The starting design is a 77-residue minibinder with two helices joined by a lysine-rich loop, and it lies against a PorT family protein from a Flavobacteriaceae bacterium. Structures and binding effects here are computed, so however plausible they look, they remain predictions.

Target sequence: MKKFQLFIAVALFGMTFAVAQDVSFAATAGYVSGHQKVESAGFEASGSESGVFVGGLADIAVSDKFHVQPELVFSAISDFNSLTMPIMAKFYVADSFNLQAGPTLNYVLEESGDETTNFGILVGGGAGYDFGDKWFAQARYNFQINDYYTGDASDTSNKINMLTIGVGYKFN

Starting design: SEEELIKKVAKVAEEALKEQAKIFKEVYEALKKKNKGKKKKKGPDDFDPEDIIFLMTVAFLLIVNFLARVAQVIRSQ

In silico complex, binder last:
């Protein structure tokens, strides 16, 4: 299985490199805050936890002012580790300043219970600023649109919204 | 022409999406088959965190490849 996984990764990386003329690859790291809201039977509890994230991304220039930026990010928030895949549209409204919007897929790497899922779907937006050709900063807020609660109680929900603030460095 | 560009982009996108979906499905099924033979799994579709990380990495690379191909076609016009 390791040889199969390595072969697939190398093949996919090679295919991407062949078409990557307008693609910049970057590493990112930063701060993440999750705000959890749990509702059940007319009661509500909420709270926030903070953590750090690290990840990589591809900044794909479709045109000079419109980019699409898929990312793969590992987040650690207290006792919850997750793997997150933002896919952001970026619109440059000034030379160094962009507005962002898009979906984010999140997978919680901890075991879940019978009436919970590990899978989160979020949508959100934010802004980014480029400091020259290599360094950039970005901040986002994402709202969960599905529910971690998967049971039948209609008055029950468990959602987590996320704030991220980070910096990145473009290798190319 | 703008109409010719739209048709070319749509064709490239459709072909790439079919190819990428097939690759992802094959990877997913291979991991599912591997996990079916393991003890201590809750069910045949439960994956270890290592396998989830791998699946999401494959998905990420496929998405990057897809978007880069479409972007290249758009910019080459």
């Amino acid at each position: 299985m390791k040889k199969f996984q390595l072969f697939i990764a190398v093949a996919l990386f090679g295919m991407t490199f062949a078409v990557a003329q307008d693609v910049s690859f970057a590493a990112t790291a930063g701060y993440v805050s999750g705000h959890q809201k749990v509702e059940s039977a007319g009661f509500e509890a909420s709270g926030s936890e903070s953590g750090v994230f690290v990840g990589g991304l591809a900044d794909i220039a479709v045109s000079d002012k419109f980019h699409v930026q898929p990312e793969l990010v590992f987040s650690a928030i207290s006792d919850f580790n997750s793997l997150t895949m933002p896919i952001m549209a970026k619109f440059y409204v000034a030379d160094s300043f962009n507005l962002q919007a898009g979906p984010t897929l999140n997978y919680v790497l901890e075991e879940s219970g019978d009436e919970t899922t590990n899978f989160g779907i979020l949508v959100g937006g934010g802004a980014g600023y480029d400091f020259g050709d290599k360094w950039f900063a970005q901040a986002r807020y994402n709202f969960q649109i599905n529910d971690y609660y998967t049971g039948d109680a209609s008055d029950t929900s468990n959602k987590i919204n996320m704030l991220t603030i980070g910096v990145g460095y473009k290798f190319n | 022409s703008e109409e010719e560009l739209i048709k070319k982009v749509a064709k490239v996108a459709e072909e790439a999406l079919k190819e990428q979906a097939k690759i992802f499905k094959e990877v997913y099924e291979a991991l599912k088959k591997k996990n079916k033979g393991k003890k201590k799994k809750k069910g045949p579709d439960d994956f270890d965190p290592e396998d989830i990380i791998f699946l999401m990495t494959v998905a990420f690379l496929l998405i990057v490849n897809f978007l880069a191909r479409v972007a290249q076609v758009i910019r080459s016009q």

The binder's second helix makes the interface. One side, including Phe54, Val58, Leu61 and Leu62, rests on the target's N-terminal helix. Another, including Met56, Phe60, Ile63 and Leu67, covers largely hydrophobic target strands. Near the binder's end, Arg75 forms salt bridges with the target's Asp22 and Asp64. Each variant is built on and compared with the working design, the best one so far.

The first variant combines Val58Thr and Leu62Asp in the second helix, and predicted affinity is about unchanged. Both original side chains pack against target Leu12, and neither polar replacement keeps a steady contact. The binder shifts, bringing its Phe24 onto target Leu105 and its Tyr28 onto target Phe119, which may offset the loss. The starting design stays in place.

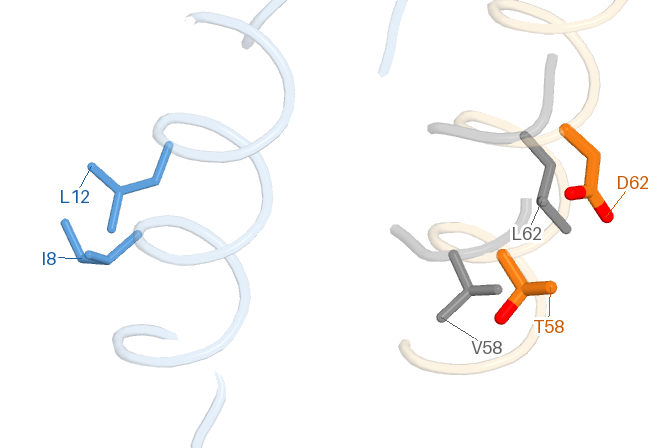
Val58Thr and Leu62Asp beside target Ile8 and Leu12, with old side chains in gray, new ones in orange and target residues in blue. Throughout, dashed lines are the polar contacts of just the one model drawn; the description keeps to bonds found in a majority of the models.

With Met56Ser and Leu62Tyr, on the same helix, predicted affinity falls sharply, and the model cannot place the binder reliably. Met56 had reached across the target's Leu72, Leu83 and Met85, a greasy patch that a short, polar serine would cover poorly. Tyrosine also adds bulk where Leu62 met target Leu12, so either swap could be responsible.

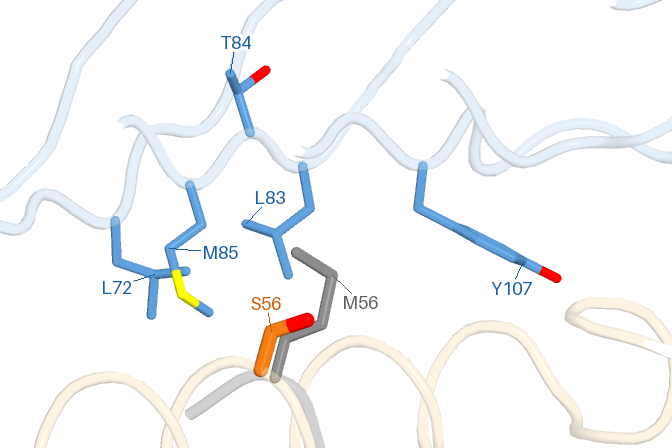
Met56Ser laid onto the earlier pose, with target Leu72, Leu83, Met85 and Tyr107.

Leu61Phe and Leu67Phe put two aromatic rings on the second helix, and predicted affinity rises. Phe61 only grazes target Leu12 and Thr16, while Phe67 keeps the leucine's contacts with target Ile60 and Val68 but not Pro70. Elsewhere, binder Ile63 gains target Met85 and Arg75 hydrogen-bonds to the backbone of target Ala61, though Met56 and Ile74 lose contacts. The larger rings may seat the helix better, but their contributions cannot be separated. This becomes the working design.

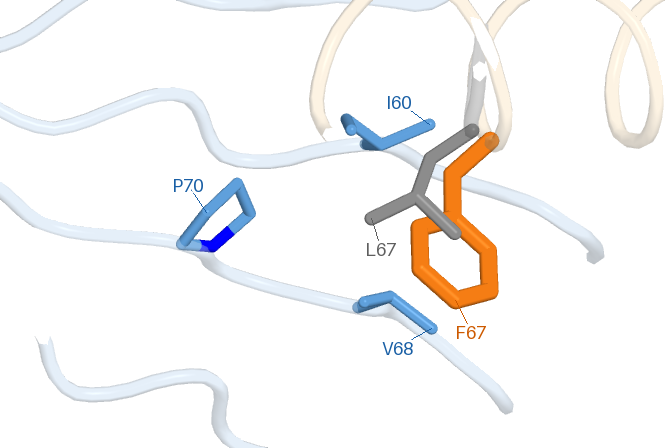
Leu67Phe with target Ile60, Val68 and Pro70.

Pairing Pro44Ile in the loop with Phe54Val in the second helix brings a large fall in predicted affinity. No dependable pose emerges. Pro44 had no steady target contact, whereas Phe54 lay against Gln5 and Ile8 of the target's helix. Valine has less reach and suits a helix less well, making it the likelier cause, though the loop changes too.

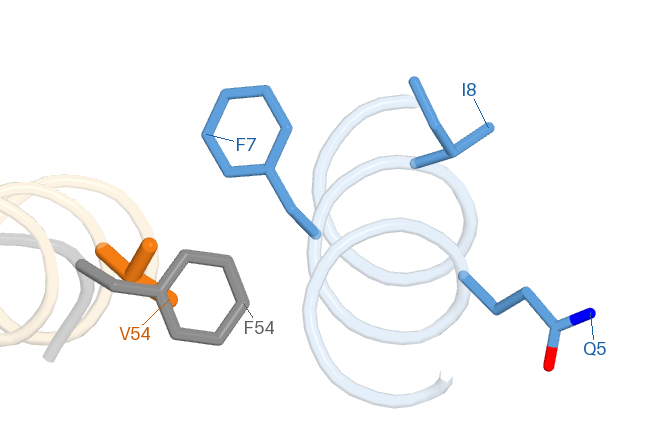
Phe54Val with target Gln5, Phe7 and Ile8.

Predicted affinity falls steeply with Val58Thr and Phe60Tyr, both in the middle of the second helix, and the pose becomes uncertain. Val58 had touched target Leu12, and Phe60 had nestled among target Leu57, Pro70, Glu71 and Leu72. Since Val58Thr was tolerated in the first variant, suspicion leans toward the tyrosine, whose hydroxyl may find neither room nor a partner there.

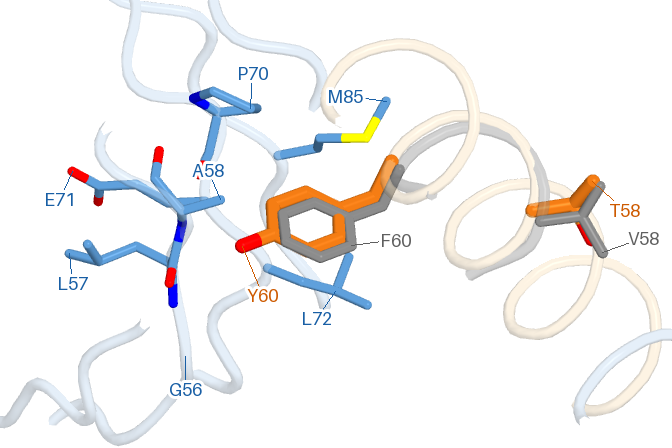
Phe60Tyr and Val58Thr laid onto the earlier pose, with target Leu57, Pro70, Glu71 and Leu72.

Glu50Arg and Ala71Tyr, toward opposite ends of the second helix, also make predicted affinity fall a long way, leaving no reliable placement. Glu50 had only brushed target Gln5, while Ala71 sat directly on target Val62. A tyrosine may not fit where a methyl group did, although the charge reversal at binder position 50 could contribute.

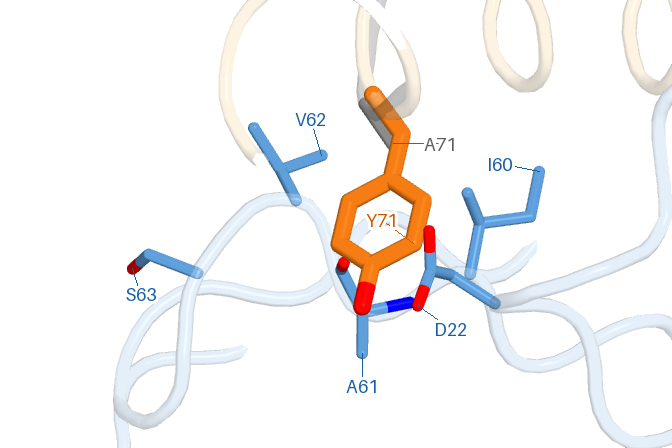
Ala71Tyr laid onto the earlier pose, with target Asp22, Ile60, Ala61, Val62 and Ser63.

The next variant carries Val27Ser in the first helix and Phe60Leu in the second. Predicted affinity falls heavily, and the binder finds no convincing position. Val27 had lightly touched target Ile8. Leucine keeps binder position 60 hydrophobic but lacks the broad ring that spanned target Leu57, Pro70 and Leu72. With the tyrosine result, this suggests a site sensitive to shape, though neither swap is tested alone.

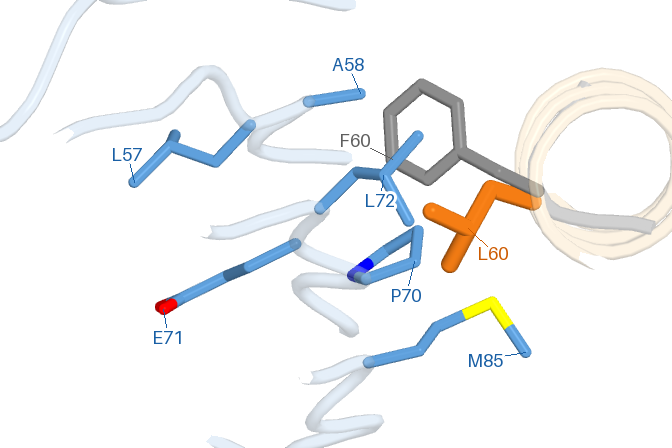
Phe60Leu laid onto the earlier pose, with target Leu57, Pro70, Glu71, Leu72 and Met85.

With Glu14Lys in the first helix and Lys41Leu in the loop, predicted affinity rises. Neither position has a steady target contact before or after. However, binder Asp45 now hydrogen-bonds to target Thr117 and the backbone of Asn118, while binder Val64 leaves target Thr16. The effect appears indirect, perhaps through a different loop conformation. Both swaps join the working design.

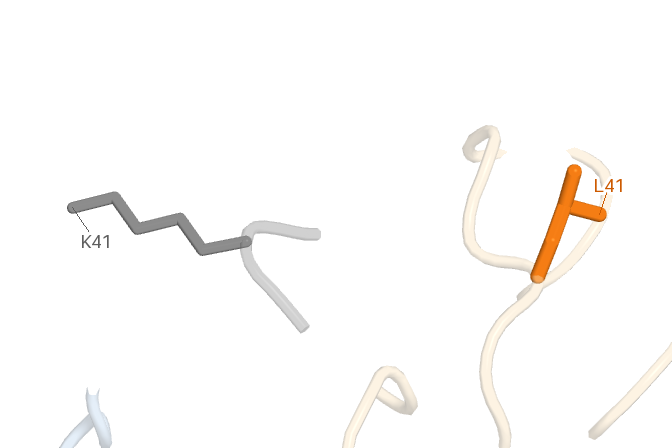
Lys41Leu, with the old binder laid onto the new pose and no target residue close enough to draw.

Leu31Ile in the first helix, together with Asp45Asn in the loop, makes predicted affinity fall. Ile31 just reaches target Met1, where the leucine had no steady contact. Asn45 loses the aspartate's hold on target Thr117, Asn118 and Phe119, and binder Pro44 comes off Phe119 too. Neutral asparagine is a weaker hydrogen-bond acceptor, and the loop plausibly lets go without finding another support.

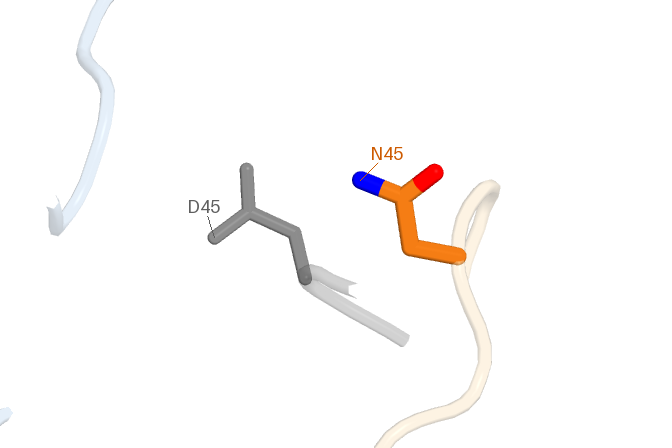
Asp45Asn, with the old binder laid onto the new pose and no target residue near enough to show.

Gln20Gly and Leu31Ile, both in the first helix, leave predicted affinity about level, and neither is kept. Glycine gives up a faint touch on target Met15, and binder position 31 has no steady contact with either side chain. That Leu31Ile is tolerated here points toward Asp45Asn as the cause of the previous fall.

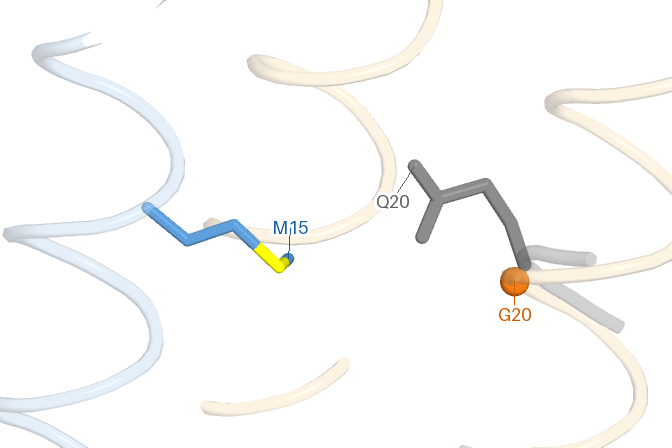
Gln20Gly with target Met15.

When Leu31Ile is combined with Leu41Lys, which restores the original loop residue, predicted affinity falls. Neither position holds the target before or after, yet binder Pro44 loses target Phe119 and Asp45 loses its bond to the backbone of target Asn118. As Leu31Ile seemed harmless beside Gln20Gly, Leu41 probably helps arrange the loop.

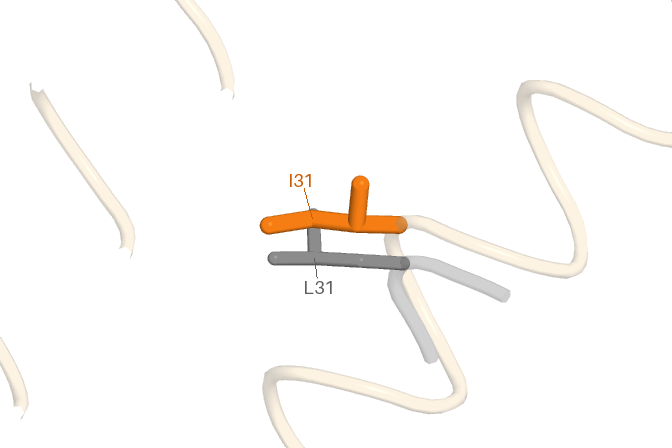
Leu31Ile, with no target residue within drawing range.

Val12Thr in the first helix and Pro44Ile in the loop produce no clear change in predicted affinity and are not carried forward. Binder position 12 stays off the target, and isoleucine leans on target Phe119 as proline does. A new hydrogen bond from binder Gln72 to target Gln21 brings no evident gain. Tolerance of Ile44 adds to the earlier suspicion of Phe54Val, though the working design has changed since.

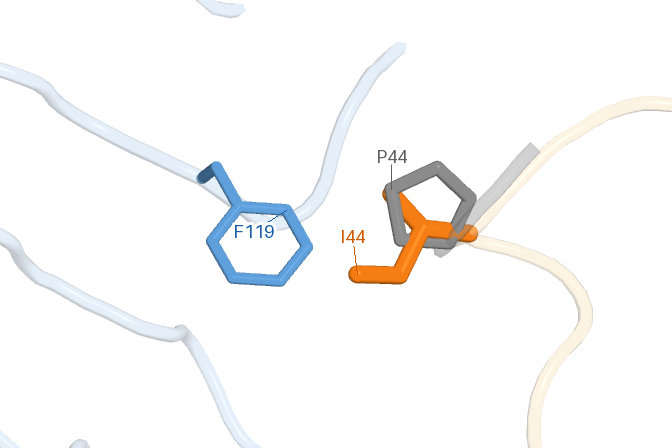
Pro44Ile with target Phe119.

Predicted affinity again holds steady with Lys39Gly and Pro44Ile, both in the loop. Binder position 39 makes no lasting target contact either way. Ile44 still meets target Phe119, although binder Asp45 slips off that ring. Either nonpolar side chain seems adequate at position 44, and the working design stays as it is.

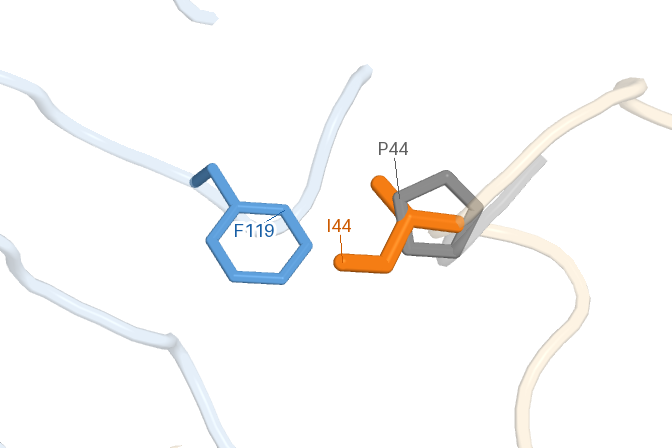
Pro44Ile, from the variant with Lys39Gly, beside target Phe119.

For Phe54Leu and Arg75Gly, both in the second helix, the fall in predicted affinity is large, and no trustworthy pose remains. Leucine removes the ring that lay on target Gln5 and Ile8. Glycine removes the salt bridges to target Asp22 and Asp64, along with the side chain of a residue that hydrogen-bonded to the backbone of target Ala61 and Ser63. Either loss could explain the result.

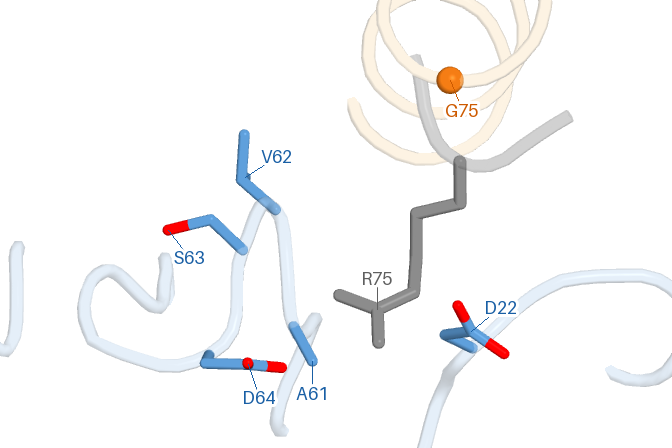
Arg75Gly with target Asp22, Ala61, Val62, Ser63 and Asp64.

Asp45Phe in the loop and Phe67Ile in the second helix leave predicted affinity much the same, so they are set aside. Ile67 covers target Ile60 and Val68 and adds Pro70. Phe45 abandons the aspartate's contacts, but its backbone hydrogen-bonds to target Tyr107, and binder Leu41 settles on target Tyr107, Leu109 and Glu110. This alternative loop attachment may compensate in a way that the Asn45 variant did not.

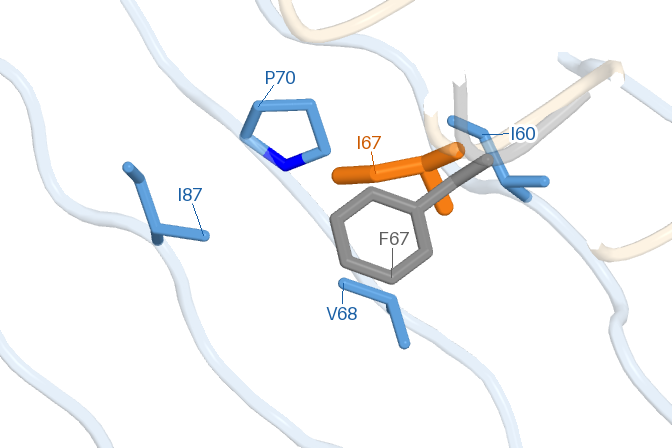
Phe67Ile with target Ile60, Val68, Pro70 and Ile87.

Leu62Met and Ala68Glu change the side of the second helix that faces the target's helix, and predicted affinity falls severely. The binder's placement is again unresolved. Methionine is a mild substitute for the leucine on target Leu12, whereas glutamate puts bulk and charge where alanine sat against target Val19. Ala68Glu is the more plausible cause, though it is not isolated.

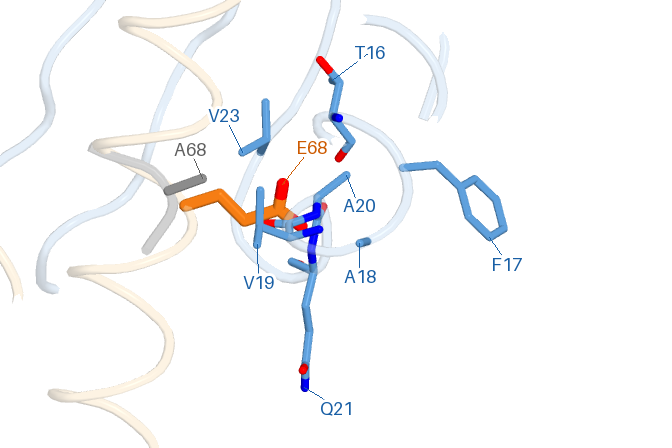
Ala68Glu laid onto the earlier pose, with target Thr16, Val19, Ala20 and Val23.

The best design overall carries Glu14Lys, Lys41Leu, Leu61Phe and Leu67Phe. Its predicted affinity is far above that of the starting design, and its interface is modelled with confidence.

Final design: SEEELIKKVAKVAKEALKEQAKIFKEVYEALKKKNKGKKKLKGPDDFDPEDIIFLMTVAFFLIVNFFARVAQVIRSQ

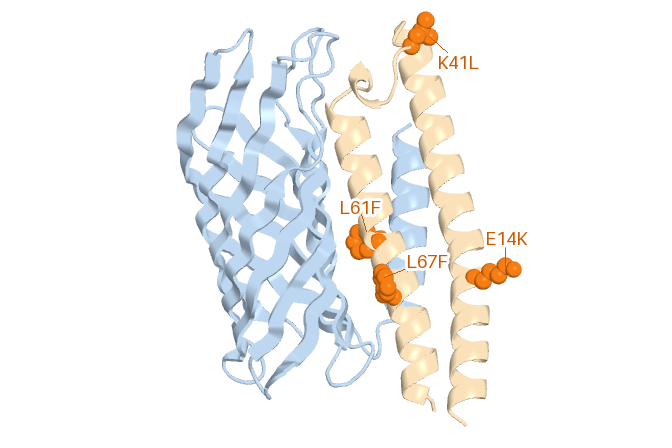
The whole final complex, with the target in pale blue, the binder in pale orange and side chains that differ from the start as orange spheres.

Against this target, the predictions favor a long hydrophobic helix that touches both the N-terminal helix and the strands. They favor keeping binder Phe54 on target Gln5 and Ile8, Met56 near target Leu83, and Phe60 among target Leu57, Pro70 and Leu72. Phenylalanines at binder positions 61 and 67 help as a pair, although isoleucine can serve at 67 alongside a changed loop. Small residues appear to suit binder positions 68 and 71, against target Val19 and Val62, and Arg75 complements the target's Asp22 and Asp64.

In the binder's loop, the predictions favor leucine over lysine at 41, proline or isoleucine at 44, and a foothold on the target, such as Asp45 provides at Thr117 and Asn118. The swaps to avoid are those that shrink binder positions 54, 56 or 60, add a hydroxyl to Phe60, enlarge Ala68 or Ala71, remove Arg75, or turn Asp45 into asparagine. Each of these cautions is inferred from swaps made in pairs.